# Nanobody mutations against a response regulatory domain

The target is a response regulatory domain-containing protein from Gammaproteobacteria.

Target sequence: MSDVAPTLLAIVELGGYPNLTPLYRSLGFEVEVVASQRKAQAALKRRIPDVIVAEYNFQSDFRDRTSNLETLMARLQRHPEVKVICFYQSEYRHKLDAMTARFPVFEAIAFPIEPARVEAALRRAVTPSD

Starting nanobody, numbered sequentially along its chain: QVQLVESGGGLVQPGGSLRLSCAASGFDFDDYGMNWVRQPPGKGLEWVSAINDDGEYTYYADSVEGRFTIIRDNDKKMVYLQMTSLKTEDTAVYYCARVNIDESSSKYYGLGPEGQGTQVTVSS

Predicted structure:
């Protein structure tokens, strides 16, 4: 049994879904919430969380063709133990599928975000595989 | 205390242009992404555009992509929305917004308006 609480980094760039911080804490996580990818990158330099909960937002600016999540996932390749749960809009599912073929996530959850689905995913994320 | 003051709205003809401004105070502006949302007459809030904290990434709703440009100036604590090729469907009150991640806030990680907004009316 671990004597250290699992850690969760929540990256809430656009929001528009339930405030899940109380849920995360009720599941025993030590939670850090950041409002931007820059802040998320800074948090990763300080420590690597057990779980990341992030939004998949496809960038529509033609000057930059990556999604917000591709850069994050590329950095996390050095940390395959980190379980990433991402929230996506169904209209961008094909874009998400292309990204996850290259950078698998632990679970992708479509909008609208229901706390019960997030809870179930988190319980799977922290369950030992053995 | 978070304060966001929108300005720059007005009456324009279809195909016209406007630039909206948002002056921010009461928080560490450089640490937050900023958004524009709008409320068309008789409808709920509709997300329009977002820009990350240092301005490197911008996001647009499909309905405005290619016509609107979001810009920020962190030295002046300002967000702008440059609107071109305006359509009657763009008629709305426009608000700038910061994502709310404070645990003491509402039940949602929300983009609720903080200011009074600025009216944009596109009409022949």
């Amino acid at each position: 049994m671990s004597d250290v609480a699992p850690t969760l980094l929540a990256i809430v760039e656009l929001g528009g879904y339930p405030n899940l911080t109380p849920l995360y804490r009720s599941l025993g996580f030590e939670v850090e919430v950041v409002a931007s990818q820059r802040k998320a990158q800074a948090a990763l330099k300080r420590r690597i969380p057990d779980v990341i909960v992030a939004e998949y937002n496809f960038q529509s600016d033609f000057r930059d063709r990556t999604s917000n999540l591709e850069t994050l996932m590329a950095r996390l390749q050095r940390h395959p133990e980190v379980k990433v749960i991402c929230f996506y809009q169904s209209e961008y599912r094909h874009k998400l599928d292309a990204m996850t073929a290259r950078f698998p996530v632990f679970e992708a959850i479509a909008f609208p975000i229901e706390p019960a689905r997030v809870e179930a995913a988190l319980r799977r994320a922290v369950t030992p595989s053995d | 205390q978070v304060q966001l003051v929108e300005s720059g709205g007005g009456l324009v003809q279809p195909g016209g242009s406007l630039r909206l401004s948002c002056a921010a105070s009461g928080f560490d502006f450089d640490d937050y992404g900023m958004n524009w949302v709008r409320q068309p007459p008789g409808k709920g809030l509709e997300w329009v555009s977002a820009i990350n904290d240092d301005g490197e990434y911008t996001y647009y709703a499909d309905s405005v992509e290619g016509r609107f440009t979001i810009i920020r100036d962190n030295d002046k604590k300002m967000v702008y929305l440059q609107m071109t090729s305006l359509k009657t469907e763009d008629t709305a009150v426009y608000y700038c917004a910061r994502v709310n991640i404070d645990e003491s806030s509402s039940k949602y990680y929300g983009l609720g308006p903080e200011g009074q907004g600025t009216q944009v009316t596109v009409s022949s």

All structures here are modeled, so every effect on binding is a prediction rather than a measurement.

## 1. Y57→K/V99→Y

Binder Y57 rests against target Q59, while binder V99 grazes target V12–G15 and A35. Predicted binding is far weaker, and the starting design remains the parent. The candidate cannot be placed reliably on the target. Tyrosine may crowd position 99, but the lysine could also be responsible.

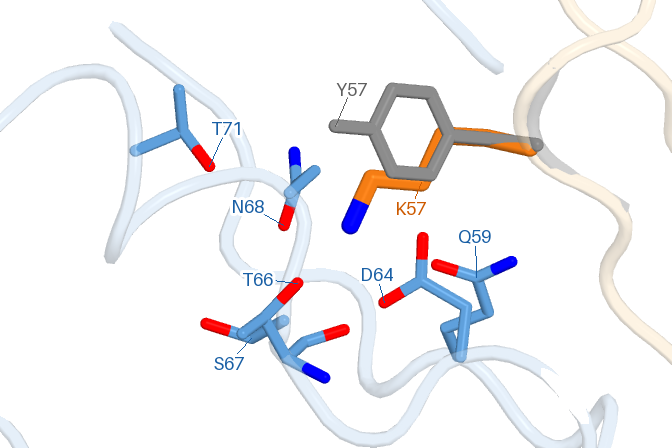
Y57→K laid onto the parent's pose near target Q59, S67 and N68, with the old side chain gray, the new one orange and target residues blue. Dashes in these pictures mark polar contacts in a single prediction; the discussion ignores those that don't recur across predictions.

## 2. G33→A

Binder G33 makes only glancing contact with target A35. The mutation is computed to be favorable and is carried forward. Alanine lightly touches target E13, L14 and A35, although binder Y109 loses a hydrogen bond to the target T21 backbone. The methyl may fill a small gap or steady the loop.

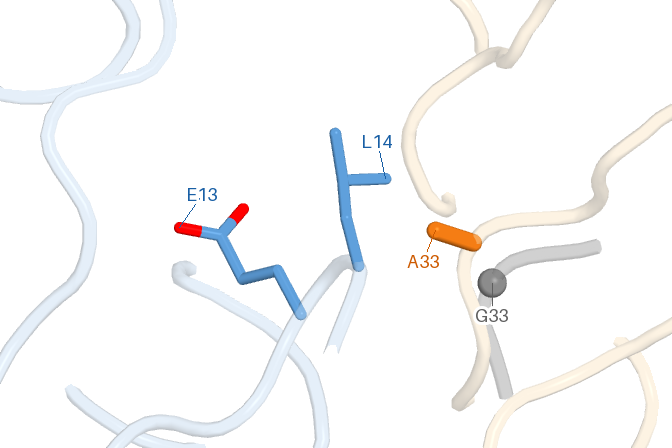
G33→A beside target E13 and L14.

## 3. I101→V/Y108→R

Binder I101 packs against target V12, V33, V34 and A35, and binder Y108 against target Y17 and P18. This candidate is far inferior by the score and is dropped. Valine keeps no stable contact, while arginine forms a salt bridge with target E55 and meets target Q89 and F111. Binder S106 and K107 lose their backbone hydrogen bonds to target N19, suggesting that the loop is dislodged.

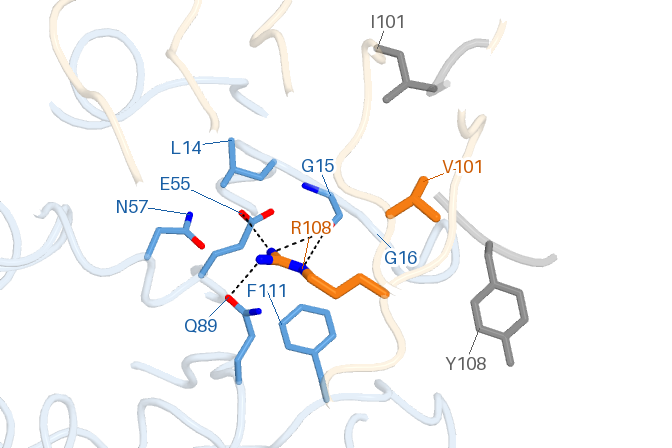
Y108→R/I101→V near target E55, Q89 and F111, with the parent laid onto the new pose.

## 4. G55→A/Y59→F

Binder G55 brushes target R63, and binder Y59 lies against target N57, F58 and Q59. The candidate is expected to be a weaker binder, so the parent stays. Phenylalanine keeps the same partners, and alanine has no lasting contact. The contacts explain little; losing either the hydroxyl or glycine's flexibility could matter.

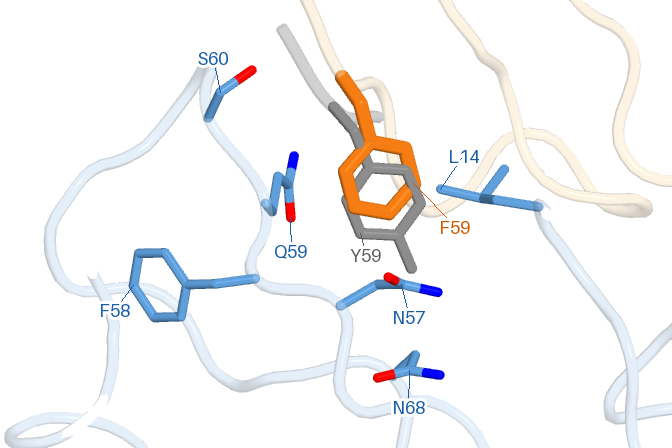
Y59→F beside target N57, F58 and Q59.

## 5. D31→L/D53→S

Binder D31 forms salt bridges with target R38 and K39, while binder D53 pairs with target R38 and hydrogen-bonds to target S36. The mutations are computed to be strongly unfavorable and are discarded. No dependable pose emerges, plausibly because neither neutral replacement complements this positively charged patch.

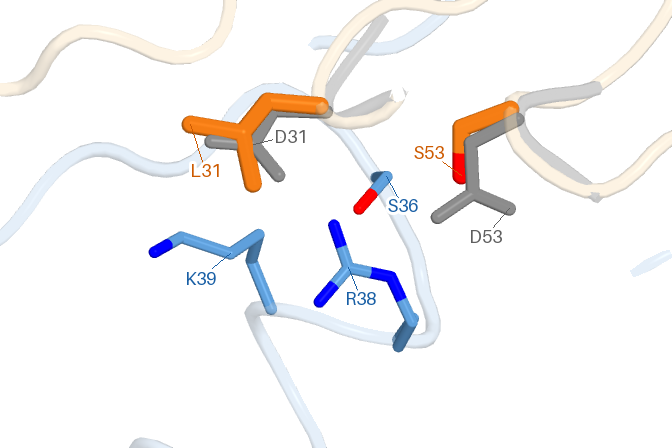
D31→L/D53→S laid onto the parent's pose beside target S36, R38 and K39.

## 6. K107→G/Y108→H

Binder K107 shares a backbone hydrogen bond with target N19, and binder Y108 sits against target Y17 and P18. Predicted binding is about the same, and the parent is retained. Glycine preserves the bond, which needs no side chain, and histidine's ring covers target G16–P18, apparently standing in for tyrosine. Elsewhere, binder T58 and Y60 lose interactions with target D61, and binder S106 loses its bond to target N19.

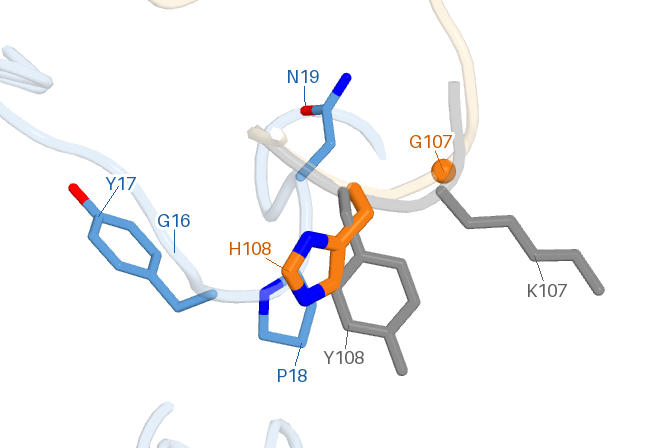
K107→G/Y108→H along target G16–N19.

## 7. D31→Y/Y57→Q

Binder D31 pairs with target R38 and K39, and binder Y57 now contacts target Q59, S67 and N68. The candidate is inferior by the score and is set aside. The new tyrosine touches target K39 and hydrogen-bonds through its backbone to target S36, but the salt bridges disappear. Glutamine keeps target Q59 and N68 but loses S67. Lost charge pairing, reduced packing or both may account for the decline.

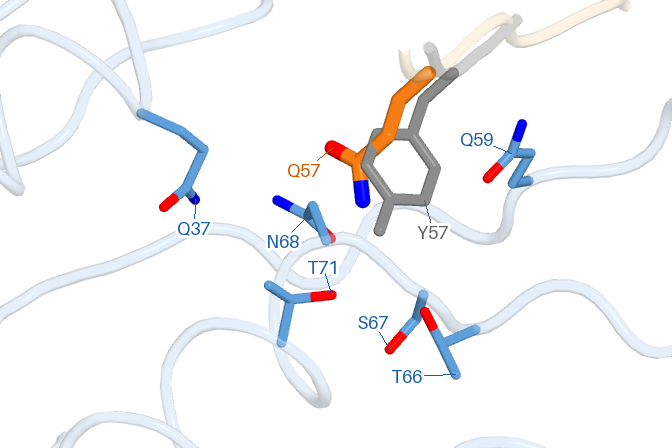
Y57→Q near target Q59, S67 and N68.

## 8. E56→Q/Y59→M

Binder E56 skims target Q59 and R63, while binder Y59 packs against target N57–Q59. Predicted binding is weaker, and neither mutation is kept. Glutamine has no stable partner, and methionine trades target F58 for L14. Binder V99 gains packing with target V12 and L14, and binder E103 with target T21, but this may not offset losing the ring or the charge.

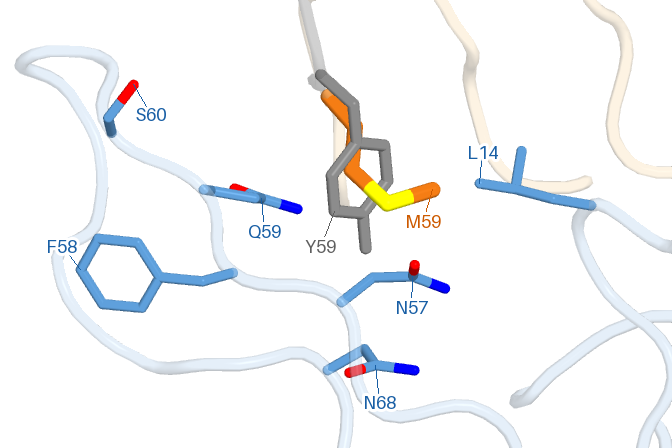
Y59→M among target L14, N57, F58 and Q59.

## 9. Y32→I/E56→G

Binder Y32 leans on target A35, and binder E56 only just reaches target Q59 and R63. Superior by the score, this candidate becomes the parent. Both positions keep their contacts, leaving the cause unclear. Binder V99 gains packing against target L14, while binder Y60 loses packing with target D61 and binder Y109 its hydrogen bond to target T21.

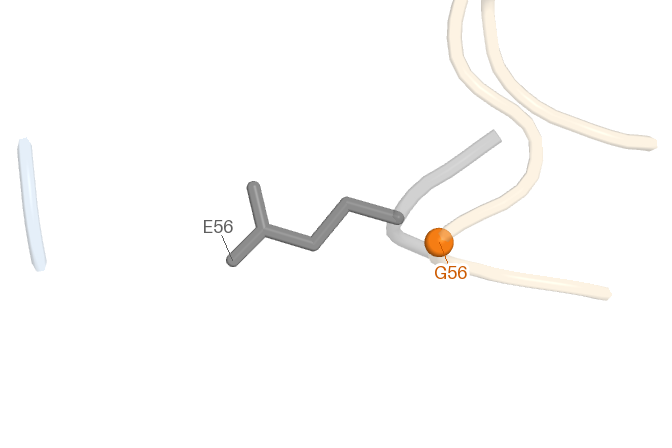
E56→G, with no target residue close enough to be drawn.

## 10. I101→M/S104→G

Binder I101 sits on target V12, V33, V34 and A35, whereas binder S104 has no consistent target contact. The candidate is expected to be a stronger binder, and both mutations are carried forward. Methionine packs against only target V12 and A35, and glycine gains no partner. The contacts do not explain the gain, though either residue's flexibility might ease the loop's fit.

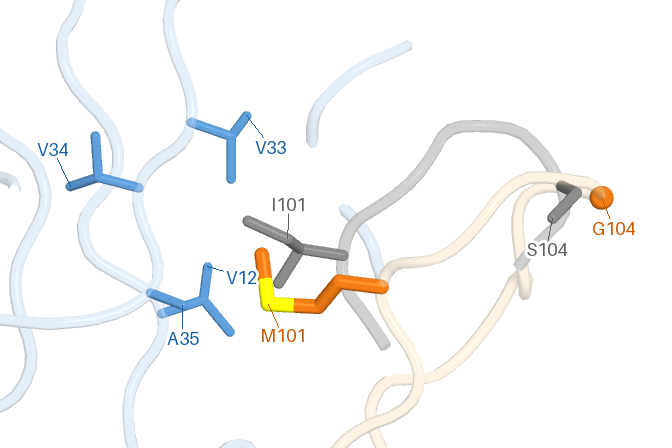
I101→M/S104→G with target V12, V33, V34 and A35.

## 11. Y109→D

Binder Y109 packs against target V12, Y17 and N19, hydrogen-bonds to N19, and pairs its backbone with those of target G16 and Y17. Predicted binding is much weaker, so tyrosine stays. Aspartate holds none of these contacts steadily, and the backbone bonds from binder S105–K107 to target N19 rearrange. The aromatic side chain probably anchors this loop in a way that a short, charged one cannot.

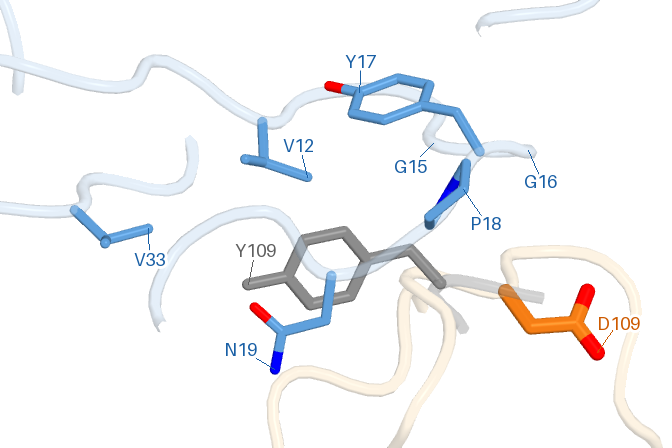
Y109→D near target V12, G16, Y17 and N19.

## 12. N35→P

Binder N35 lightly touches target L14. The mutation is computed to be highly unfavorable and is rejected. Proline makes no lasting contact, and binder A50 loses its packing against target L14. Lacking a backbone NH, proline may distort the strand that supports this binding face.

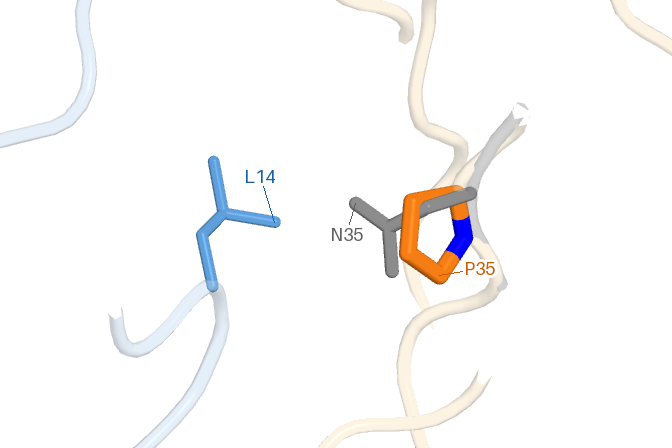
N35→P near target L14.

## 13. G56→F/M101→G

Binder G56 grazes target Q59, and binder M101 rests on target V12 and A35. The candidate is far inferior by the score, leaving the parent in place. Phenylalanine merely brushes target R63, and glycine has no stable contact. Lost hydrophobic packing at 101 is a likely cause, though bulk at 56 may contribute.

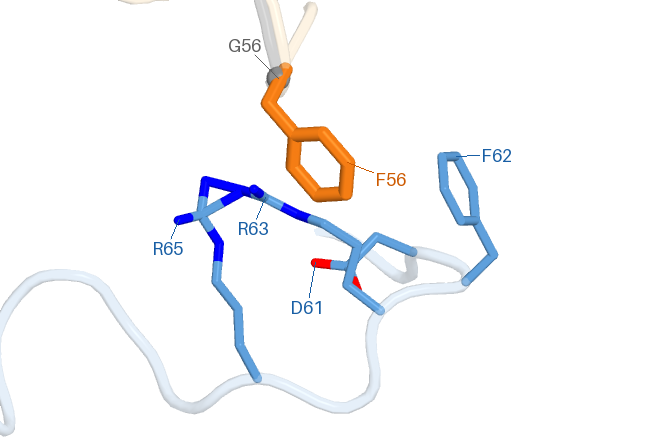
G56→F near target D61, F62 and R63, with the parent laid onto the new pose.

## 14. V99→W/L111→F

Binder V99 packs against target L14, which binder L111 touches only marginally. A much weaker binder is expected, and the parent stands. No reliable binding arrangement is found. The larger aromatic side chains may overfill the space around target L14.

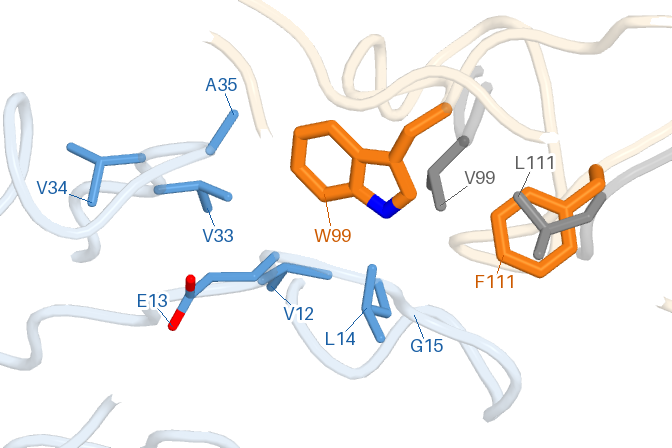
V99→W/L111→F near target V12, L14 and A35.

## 15. Y59→P

Binder Y59 now contacts target L14, N57, F58 and Q59. Predicted binding is far weaker, and the mutation is dropped. Proline only skims target L14, and the pose shifts. Binder Y57 moves from target S67 and N68 to L14 and N57, binder A33 settles against target L14, and binder D30 loses its backbone bond to target R38. Both the missing aromatic ring and the constrained backbone probably hurt.

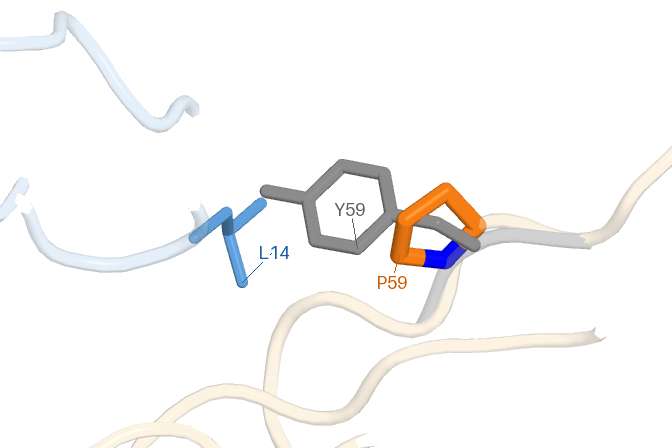
Y59→P near target L14, with the parent laid onto the new pose.

## 16. Y57→F/Y108→Q

Binder Y57 lies against target Q59, S67 and N68, while binder Y108 covers target G16–P18 and hydrogen-bonds to the G16 backbone. Predicted binding is essentially unchanged, and the parent is kept. Phenylalanine retains the packing, suggesting that the hydroxyl at 57 is dispensable. Glutamine holds only target P18, so position 108 may not need a ring.

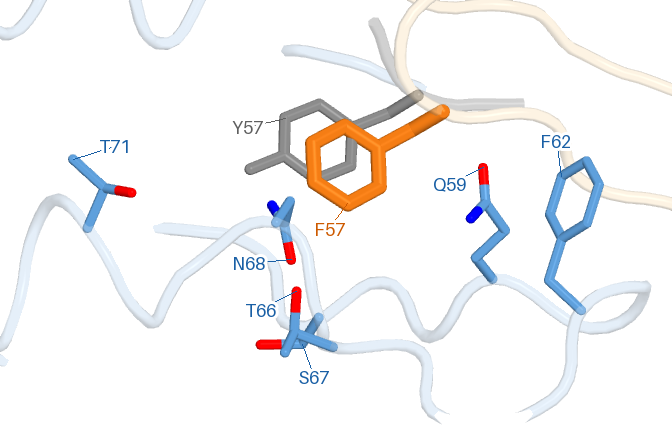
Y57→F beside target Q59, S67 and N68.

## The resulting design

Candidate 10 is the best overall, carrying Y32→I/G33→A/E56→G/I101→M/S104→G. Its predicted binding is far stronger than that of the starting nanobody, and its interface is modeled with confidence.

Final sequence: QVQLVESGGGLVQPGGSLRLSCAASGFDFDDIAMNWVRQPPGKGLEWVSAINDDGGYTYYADSVEGRFTIIRDNDKKMVYLQMTSLKTEDTAVYYCARVNMDEGSSKYYGLGPEGQGTQVTVSS

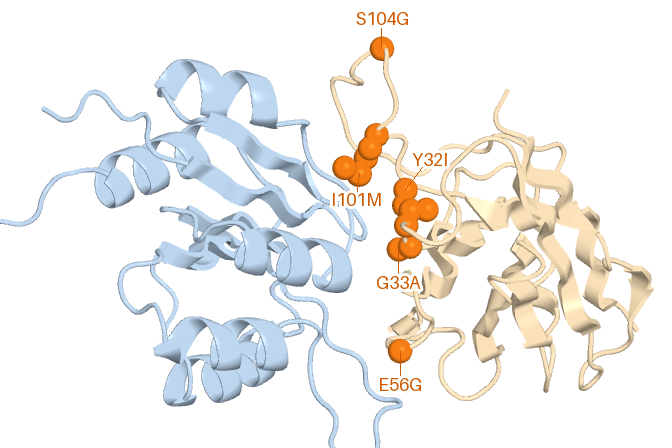
The whole final complex, with the target pale blue, the binder pale orange and side chains that differ from the start as orange spheres.

## What this target wants from a binder

The predictions favor acidic residues at binder 31 and 53, facing target R38 and K39, and tyrosine at binder 109, against the target loop at G16–N19. They also favor tyrosine at binder 59 and probably an aromatic ring at 57, both near target Q59. The hydrophobic surface around target V12, L14 and A35 appears to suit alanine at binder 33, valine at 99 and methionine or isoleucine at 101. Binder 107 and 108 seem more tolerant, although arginine at 108 appears in a candidate predicted to be much weaker.

Among the retained mutations, only G33→A is tested alone; the others are supported as pairs. The predictions argue against proline at binder 35 or 59 and aspartate at 109. Less directly, paired mutations caution against neutralizing binder 31 and 53, shrinking 101, or placing a large aromatic at 99.